The starting design is an antibody Fv, with a heavy chain (HC) and a light chain (LC), modelled against a helical surface of an anti-sigma factor antagonist from Nitrospirota. All structures and binding effects described here are computed predictions, not measurements.

Target sequence: MVDVVVRSVKGATVVDLHGRLDYRARWQLKAVINQCCLTEPEHLIVNLEDVTFIDSAGLGFLVLAYLRFTGLKRRMTWIQPKGAMATVFDDLRLRELVPIFTTEQEALAIV

Starting design: VH: QVQLQQSGAELMKPGASVKISCKATGYSFTENPFAWVKQRPGHGLEWIGEILTFFGITNYNEKFKGKATFTADTSSNTAYMQLSSLTSEDSAVYYCAREEGLDPAFFYWGQGTTLTVSS VL: DIQMTQTTSSLSASLGDRVTISCRASQDIYNALNWYQQKPDGTVKLLIYYTSNLNSGVPSRFSGSGSGTDYSLTISNLEQEDIATYFCQQDFDVPPTFGGGTKLEIK

Here is the predicted structure of the unmutated complex.
């Protein structure tokens, strides 16, 4: 399961995810993204720092969420997981699609 | 309105391979995955897996790893499933299906493709 | 894998009857339960998603209920077009799994 915390920071909405991003997490992730699609923040940050596991189903849902939110002509960026999980996000195709940062400060600094 | 059109029935010999297509047409709000479902008499419905066509991200039911391979052509909005090393156990009706938005349920179904494997 | 059980494989009823089809999960699926109708010609359509939400275009005589491990589909005022096989399906965990189906026939 995944725990989700939503907060506002300097004109961005930050979604903090904690725990496992697998098939089971898709309901919570869907609910959060649907709510964000209704409020349409200019910048949505998906914070993966405390994600401890992700599989192909979890990654697929993150990509689907990215495509849906950016289809609203709004920006989404990710903050990569800490530690060993960060290597999942080294994929060049993924980094070409989604702006992925190491820290929240970096994500908030973009123009 | 999303519509899913599958390729026609196939009659195959054991050991062969077959490729089934699923073309999506019509109005769509998102790039939802194509899912594949097997139906044999007496065995009900089994989810084989799915492909998110934008990146070719696949998720296979462990039971079908090595049997099924998914590919896609995003320019034609068509998904493909290849079944290899066919046996009589592969004789079934195969459906493709899609979700709507981020809702996990299968809102759209193809008409089914009948595969018969006989010697 | 989460096993989905429909203990009634075949059911006969009369036009106008109220019919209830049961589905049981091998563990809690937190209402992530869908119902599909498969007509004799093989056509499949979604009736109910997330336990009780009626899909667009589905007649209001269909309804769904349940929680935890126990779920049901109810058809009020049975009609001839309701001849079909009904499948429940969980989408809480991978692989999503289906019940064995309940074939409904009209006497």
């Amino acid at each position: 399961m995944v725990d989700v915390v939503v907060r506002s920071v300097k004109g961005a909405t930050v979604v903090d995810l904690h725990g496992r991003l697998d098939y089971r997490a898709r309901w919570q992730l869907k609910a959060v993204i649907n709510q964000c699609c209704l409020t349409e923040p200019e910048h949505l940050i998906v914070n993966l720092e405390d994600v401890t596991f992700i599989d192909s189903a979890g990654l697929g849902f993150l990509v689907l969420a990215y495509l849906r939110f950016t289809g609203l002509k709004r920006r989404m960026t990710w903050i990569q997981p800490k530690g060993a999980m960060a290597t999942v996000f080294d994929d060049l195709r993924l980094r070409e699609l989604v702006p992925i940062f190491t820290t929240e400060q970096e994500a908030l600094a973009i123009v | 309105q999303v519509q899913l059109q599958q390729s026609g029935a196939e009659l195959m010999k054991p050991g062969a391979s077959v490729k089934i297509s699923c073309k999506a047409t019509g109005y769509s709000f998102t790039e939802n995955p194509f899912a594949w479902v097997k139906q044999r008499p007496g065995h009900g419905l089994e989810w084989i897996g799915e492909i998110l066509t934008f990146f070719g991200i696949t998720n296979y039911n462990e039971k079908f790893k090595g049997k099924a391979t998914f590919t896609a052509d995003t320019s034609s909005n068509t998904a493909y499933m290849q079944l290899s090393s066919l046996t009589s156990e592969d004789s079934a009706v195969y459906y493709c299906a899609r979700e709507e938005g981020l809702d996990p349920a299968f809102f759209y179904w193809g008409q089914g493709t009948t595969l018969t494997v006989s010697s | 894998d989460i096993q989905m059980t429909q203990t009634t494989s075949s059911l006969s009823a009369s036009l106008g009857d109220r019919v209830t089809i049961s589905c049981r999960a091998s563990q809690d699926i937190y209402n992530a339960l869908n119902w599909y109708q498969q007509k004799p010609d093989g056509t499949v359509k979604l009736l109910i998603y997330y336990t009780s939400n009626l899909n667009s275009g589905v007649p209001s005589r269909f309804s769904g209920s349940g929680s935890g491990t126990d779920y049901s589909l109810t058809i009020s005022n049975l009609e001839q077009e309701d001849i079909a096989t009904y499948f429940c399906q969980q989408d809480f965990d991978v692989p999503p799994t289906f019940g064995g189906g309940t074939k409904l026939e009209i006497k």

Numbering is sequential along each chain. Binder residues always carry HC or LC, and unprefixed residues belong to the target.

In CDR-H2, HC Leu52, HC Phe54 and HC Phe55 cover a largely nonpolar patch around Val63, Leu94 and Leu97. In CDR-H3, HC Leu102 rests against Lys30, Ile33, Leu64 and Arg68, while HC Asp103 forms a salt bridge with Lys30. The light chain meets Tyr23, Arg24, Arg26 and Trp27. Each trial modifies the best design so far, the incumbent, and its substitutions carry forward only if it takes that place.

## Trial 1

What does HC p.Phe55Gln + HC p.Asp103Trp + LC p.Phe92Ala do? It brings a large predicted loss, so the starting design stays. The substitutions remove one aromatic ring from Val63, Arg93, Leu94 and Leu97, another from Arg24, and the charge paired with Lys30. The variant cannot be placed reliably on the target, and any of these removals could be responsible.

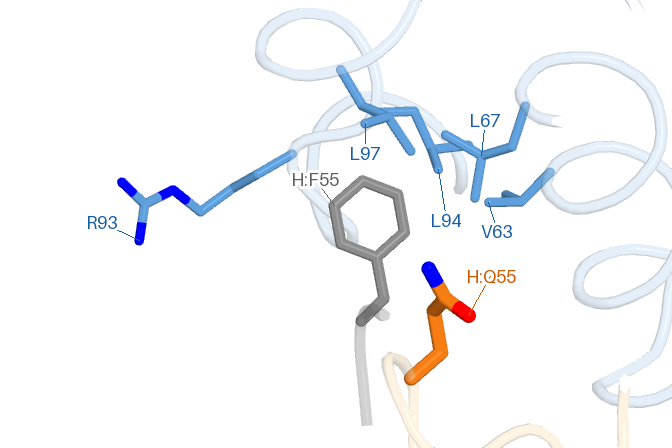
HC p.Phe55Gln, with the old side chain gray, the new one orange, and target residues including Val63, Arg93 and Leu94 blue. Throughout, dashed lines are the polar contacts of just the one model drawn; the discussion ignores those that don't recur across predictions.

## Trial 2

How does HC p.Phe55Leu + LC p.Val94Ser fare? Predicted affinity rises, and this becomes the incumbent. HC Leu55 gives up Leu97 but keeps Val63, Arg93 and Leu94, along with the backbone hydrogen bond to Arg93. LC Ser94 lies against Tyr23, as valine did. An aliphatic side chain seems sufficient at HC 55, although the contacts do not explain the gain.

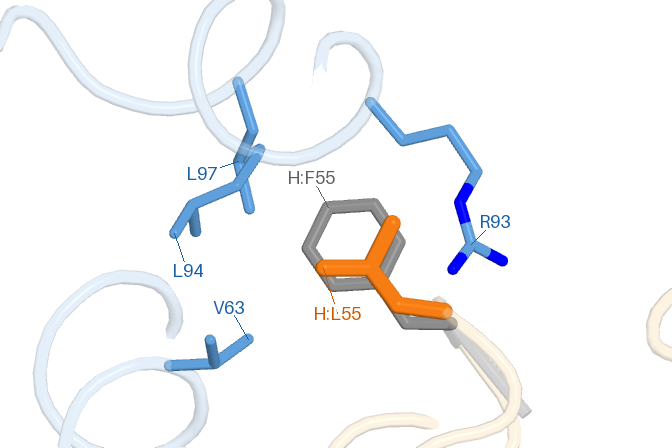
HC p.Phe55Leu beside target Val63, Arg93, Leu94 and Leu97.

## Trial 3

What follows from HC p.Leu55Glu + HC p.Leu102Lys? Predicted affinity falls sharply, and the incumbent stands. There, HC Leu55 touches Val63, Arg93 and Leu94, and HC Leu102 sits among Ile33, Phe61, Leu64 and Arg68. The variant has no dependable placement. Both sites are mostly nonpolar, so stripping water from a charged group to fit either one is probably costly.

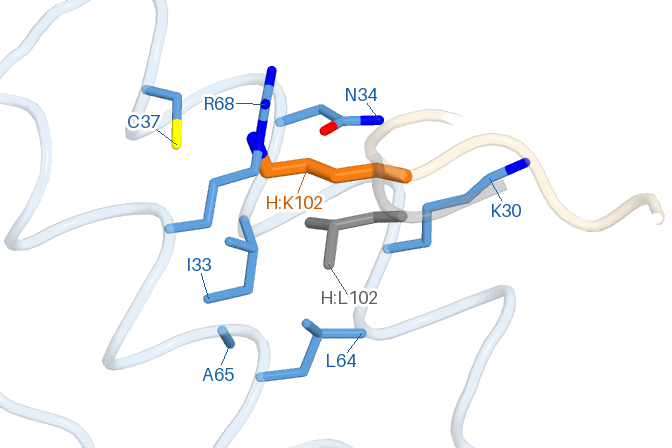
HC p.Leu102Lys, laid onto the earlier design's pose, near target Ile33, Leu64 and Arg68.

## Trial 4

Where does HC p.Pro33Tyr + HC p.Glu99Gln lead? It yields a predicted gain, and both substitutions are kept. In CDR-H1, proline only grazes Leu64, whereas HC Tyr33 lies against Arg26, Gly60 and Leu64 and hydrogen-bonds to Arg26 and the Phe61 backbone. HC Gln99 gives up the glutamate's salt bridge to Arg26. The ring plausibly fills enough space to outweigh that, though the two effects are not separated.

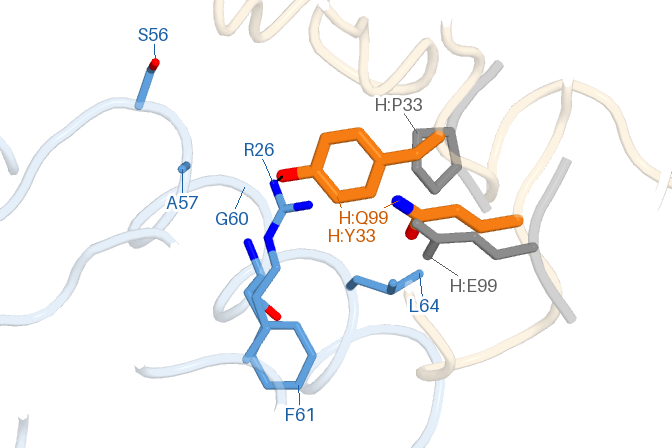
HC p.Pro33Tyr + HC p.Glu99Gln with target Arg26, Gly60, Phe61 and Leu64.

## Trial 5

Does HC p.Gln99Ile + HC p.Asp103Phe change anything? Predicted binding is about the same, so neither is adopted. HC Ile99 exchanges a faint contact with Arg26 for faint ones with Phe61 and Leu64. HC Phe103 loses the salt bridge but stays against Lys30 and reaches Trp27, suggesting that aromatic packing can make up for the charge pair.

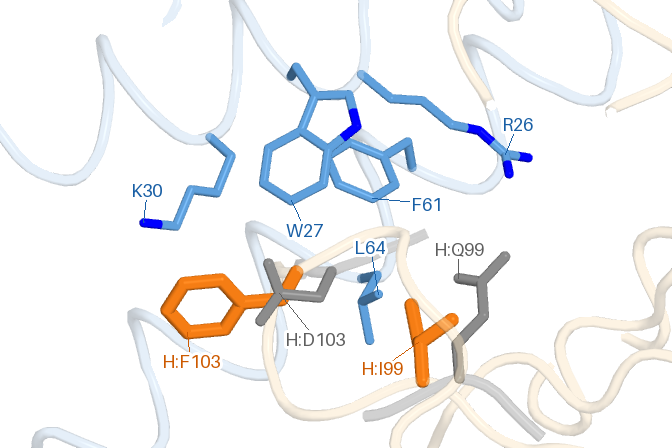
HC p.Asp103Phe + HC p.Gln99Ile with target Arg26, Trp27, Lys30 and Phe61.

## Trial 6

What comes of HC p.Glu50Asp + HC p.Phe54Tyr + HC p.Asn59Leu? Predicted affinity holds level, and the incumbent remains. The shorter HC Asp50 loses a salt bridge to Arg26, and HC Tyr33 also lets go of that arginine, while HC Pro104 picks it up. HC Tyr54 keeps Leu67 and Leu97, and HC 59 shifts from Ala57 to Tyr23. New packing may offset the lost polar contacts.

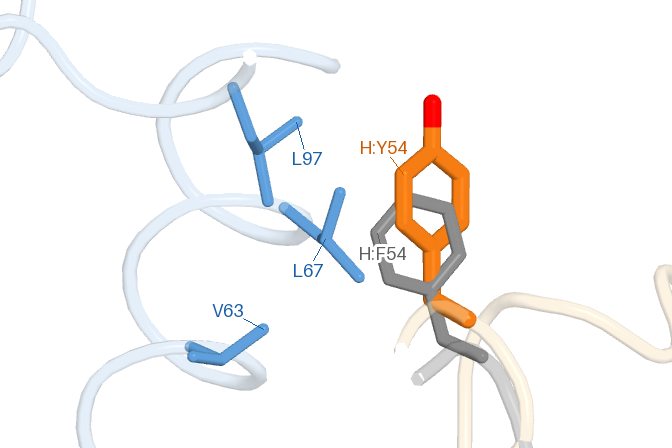
HC p.Phe54Tyr beside target Val63, Leu67 and Leu97.

## Trial 7

How does HC p.Phe54Trp + LC p.Ser94Gly compare? It leaves predicted binding essentially unchanged and is set aside. HC Trp54 keeps Leu97, loses Leu67 and adds a backbone hydrogen bond to Arg93. With no side chain, LC Gly94 only brushes Tyr23. Contacts gained elsewhere, including HC Asn32 with Leu64, may balance these losses.

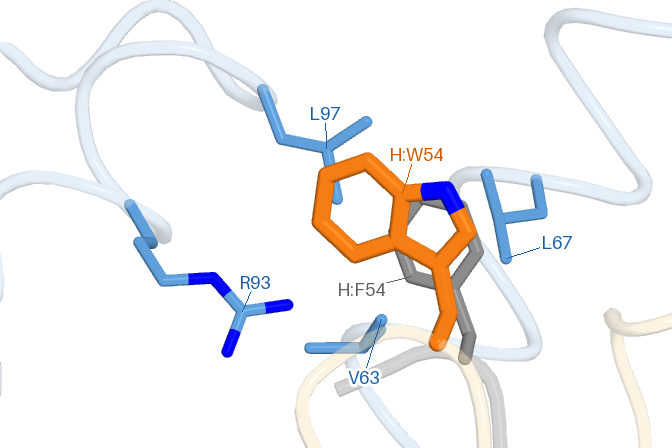
HC p.Phe54Trp beside target Val63, Leu67, Arg93 and Leu97.

## Trial 8

What is the effect of HC p.Tyr33His + HC p.Leu102Ser? The pair is predicted to diminish binding and is dropped. HC His33 retains none of the tyrosine's packing or hydrogen bonds. HC Ser102 touches only Lys30, where leucine reaches Ile33, Phe61, Leu64 and Arg68. Both smaller, polar side chains probably leave the nonpolar surface around Leu64 poorly covered.

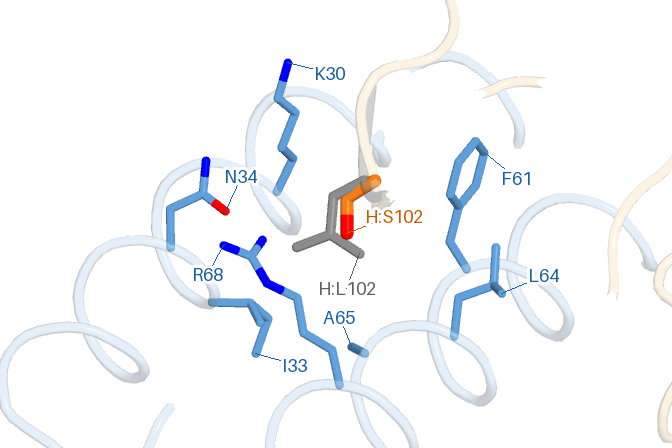
HC p.Leu102Ser with target Lys30, Ile33, Phe61, Leu64 and Arg68.

## Trial 9

What happens with HC p.Asn59Val + HC p.Leu102Met? Predicted affinity hardly moves, and the incumbent stays. HC Val59 meets Ala57 as asparagine does. HC Met102 keeps all of leucine's partners and adds Lys30 and Ala65, while the hydrogen bond to Arg26 passes from HC Tyr33 to HC Gln99. A flexible hydrophobic chain appears to suit HC 102, but extra contacts need not bring a predicted gain.

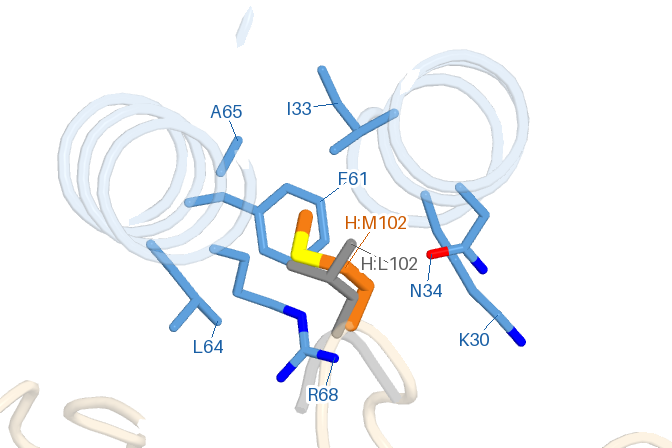
HC p.Leu102Met with target Lys30, Ile33, Phe61, Leu64 and Ala65.

## Trial 10

How does the design take HC p.Leu55Asp + HC p.Pro104Lys? The predicted loss is large, and both are discarded. In the incumbent, HC Leu55 lies on Val63 and Arg93, and HC Pro104 on Trp27. No trustworthy pose emerges for the variant. Charges likely suit these packing roles poorly, and removing proline may also loosen CDR-H3.

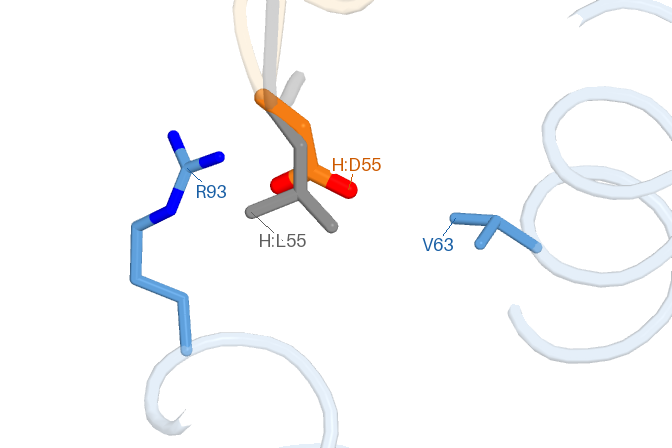
HC p.Leu55Asp, laid onto the earlier design's pose, beside target Val63 and Arg93.

## Trial 11

What does HC p.Ile57Thr + HC p.Asp103Tyr bring? Predicted affinity falls, leaving the incumbent in place. HC Ile57 covers Ser56 and Gly60, but threonine scarcely reaches Ser56. HC Tyr103 stays against Lys30 without the salt bridge, and lacks the Trp27 contact that phenylalanine makes in trial 5. Either lost packing or an uncompensated loss of the charge pair could account for the result.

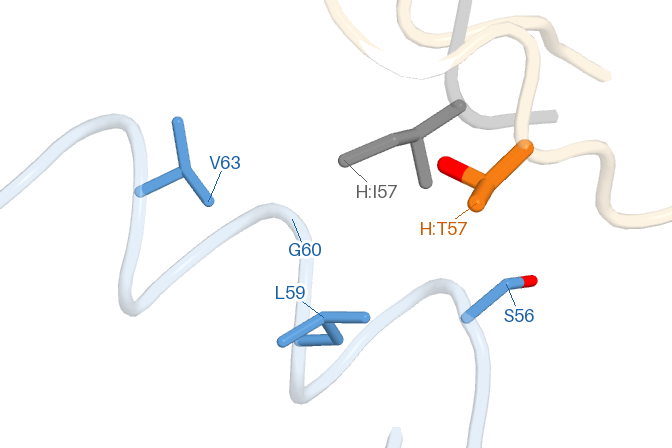
HC p.Ile57Thr beside target Ser56, Leu59, Gly60 and Val63.

## Trial 12

Where does HC p.Tyr33Thr + HC p.Leu102Arg leave the design? It is predicted to diminish binding greatly and is not kept. HC Thr33 makes no lasting contact, and HC Arg102 leaves the leucine's site for Asn34. Arg26 trades its salt bridge with HC Glu50 for one with LC Asp91. As in trial 8, uncovering the surface around Leu64 is a likely cause, and nearby Lys30 and Arg68 may repel another positive charge.

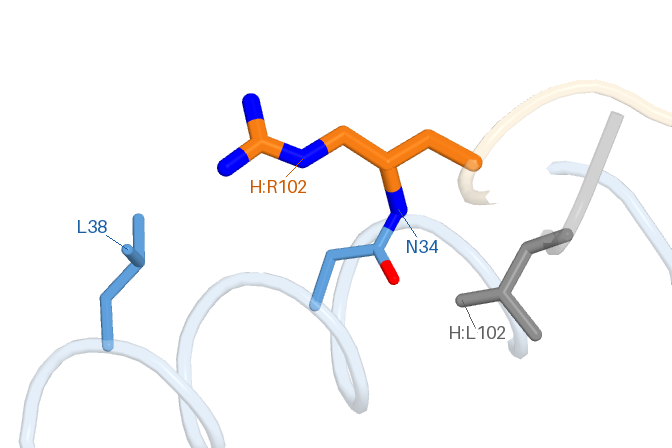
HC p.Leu102Arg, with the old binder laid onto the new pose, near target Asn34 and Leu38.

## Trial 13

Does HC p.Phe54Leu + LC p.Ser94Leu shift the balance? Predicted binding stays level, and the incumbent continues. HC Leu54 keeps Leu67 and Leu97, LC Leu94 keeps Tyr23, and HC Asn59 gains hydrogen bonds to Ser56 and the Ala57 backbone. The target's leucines apparently do not require an aromatic partner at HC 54.

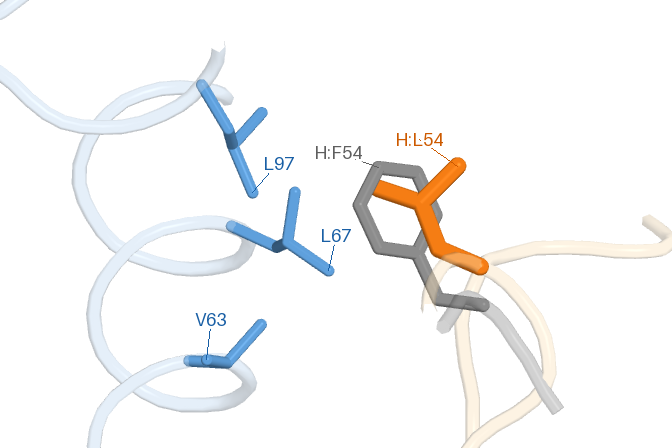
HC p.Phe54Leu beside target Val63, Leu67 and Leu97.

## Trial 14

What results from HC p.Tyr33Ile + LC p.Tyr50Leu? There is no clear predicted change, so neither carries forward. HC Ile33 retains only Leu64, losing both hydrogen bonds and the packing with Arg26 and Gly60. LC Leu50 leaves Trp27 and just skims Lys30. This suggests that covering Leu64 matters more at HC 33 than hydrogen bonding, since histidine and threonine both miss that contact.

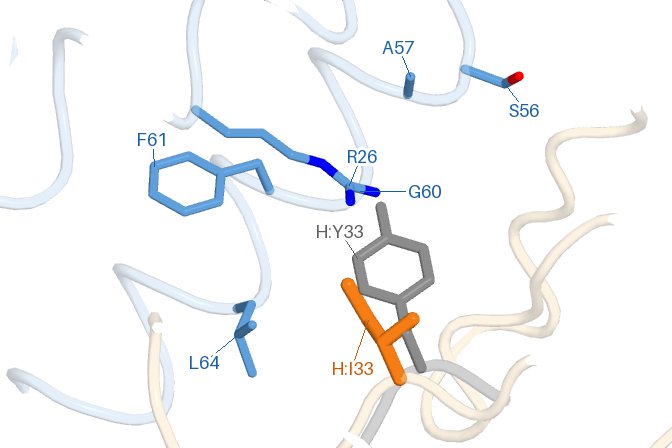
HC p.Tyr33Ile with target Arg26, Gly60, Phe61 and Leu64.

## Trial 15

How does HC p.Thr53Pro + HC p.Phe54Met + HC p.Phe106Leu fare? It is predicted to boost binding and becomes the incumbent. HC Met54 touches Leu67 and Leu97 just as phenylalanine does, and neither HC 53 nor HC 106 steadily contacts the target before or after. HC Leu55 moves from Val63 to Leu94, and HC Tyr33 loses its bond to the Phe61 backbone. These contacts offer no clear explanation, though altered loop shape is possible.

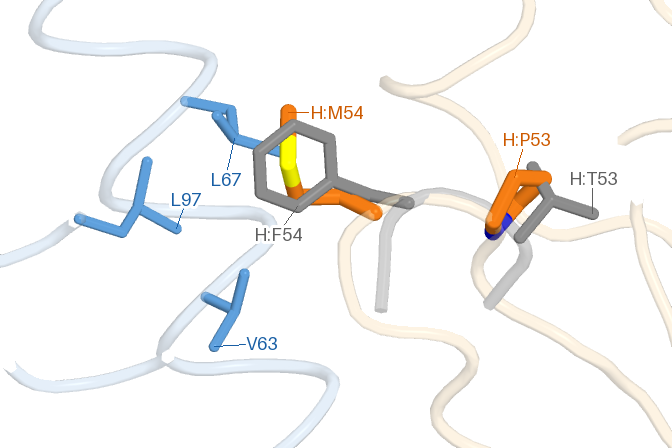
HC p.Phe54Met + HC p.Thr53Pro with target Val63, Leu67 and Leu97.

## Trial 16

What follows from HC p.Leu55Val + HC p.Leu102Gln? The result is a predicted loss, so both leucines stay. HC Val55 swaps packing on Arg93 and Leu94 for Val63 and a backbone hydrogen bond to Arg93. HC Gln102 keeps Phe61, Leu64 and Ala65 and hydrogen-bonds to Arg68, but loses Lys30 and Ile33. The new polar bonds seemingly fail to repay the lost packing.

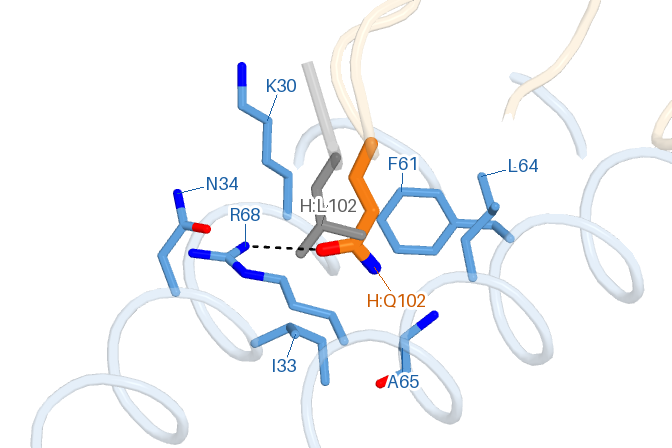
HC p.Leu102Gln with target Lys30, Ile33, Phe61, Leu64 and Arg68.

## Trial 17

What does HC p.Ile57Phe + HC p.Asp103Glu do? Predicted affinity is much the same, and the incumbent holds. HC Phe57 keeps Ser56 and Gly60 while exchanging Val63 for Leu59, and HC Glu103 preserves the Lys30 salt bridge. Unlike trial 11, this pair conserves both hydrophobic bulk and negative charge, which may be why it is tolerated.

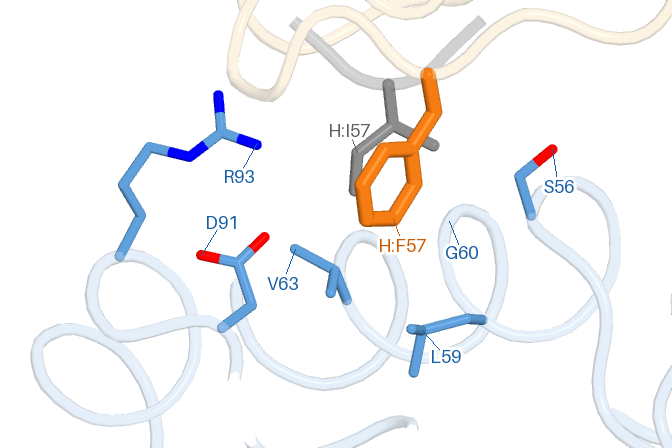
HC p.Ile57Phe beside target Ser56, Leu59, Gly60 and Val63.

## Trial 18

How does HC p.Leu55Thr + LC p.Ser94Tyr + LC p.Pro96Arg compare? Predicted affinity falls steeply, and the set is rejected. HC Thr55 leaves Leu94 for Val63, holding Arg93 only through a backbone hydrogen bond. LC Tyr94 keeps Tyr23 and adds Ala57, but LC Arg96 loses most of proline's contact with Tyr23. Arg26 parts from HC Glu50 and loses packing with HC Tyr33. The added positive charge may disturb that arrangement, compounding poorer packing at HC 55.

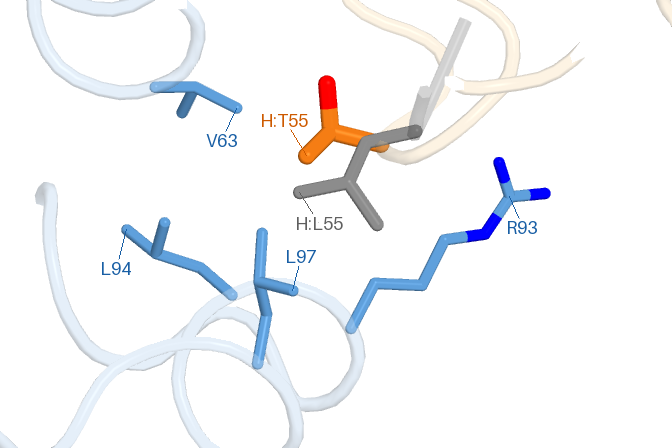
HC p.Leu55Thr beside target Val63, Arg93, Leu94 and Leu97.

## The resulting design

The best design overall comes from trial 15 and shows a large predicted gain over the start, with a confidently modelled interface. It carries HC p.Pro33Tyr + HC p.Thr53Pro + HC p.Phe54Met + HC p.Phe55Leu + HC p.Glu99Gln + HC p.Phe106Leu + LC p.Val94Ser.

Final sequence: VH: QVQLQQSGAELMKPGASVKISCKATGYSFTENYFAWVKQRPGHGLEWIGEILPMLGITNYNEKFKGKATFTADTSSNTAYMQLSSLTSEDSAVYYCARQEGLDPALFYWGQGTTLTVSS VL: DIQMTQTTSSLSASLGDRVTISCRASQDIYNALNWYQQKPDGTVKLLIYYTSNLNSGVPSRFSGSGSGTDYSLTISNLEQEDIATYFCQQDFDSPPTFGGGTKLEIK

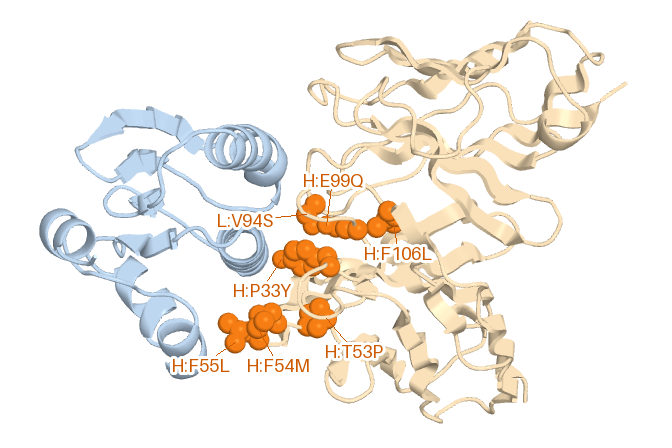
The whole final complex, with the target pale blue, the binder pale orange and side chains that differ from the start as orange spheres.

## What this target wants

Because substitutions always come in groups, preferences at single positions are inferences. Above all, the predictions favor hydrophobic coverage of the target's helices. That means leucine or methionine at HC 102 against Ile33, Phe61 and Leu64, and leucine at HC 55 beside Arg93 and Leu94. It also means tyrosine or isoleucine at HC 33 to reach Leu64, and isoleucine or phenylalanine at HC 57 over Ser56 and Gly60.

Around this core, the favored design pairs HC Glu50 with Arg26, HC Asp103 with Lys30 and LC Asp93 with Arg24, although the first two bridges appear replaceable when other packing is gained. HC 54 accepts varied large, mostly nonpolar side chains against Leu97, and LC 94 tolerates serine, glycine or leucine near Tyr23.

The predictions disfavor combinations that put charged or polar residues at HC 55 or HC 102, shorten HC 55 to valine, or place histidine or threonine at HC 33 or threonine at HC 57. They also argue against replacing HC Pro104 or LC Pro96 with a positive charge, and against giving up hydrophobic packing for an extra hydrogen bond.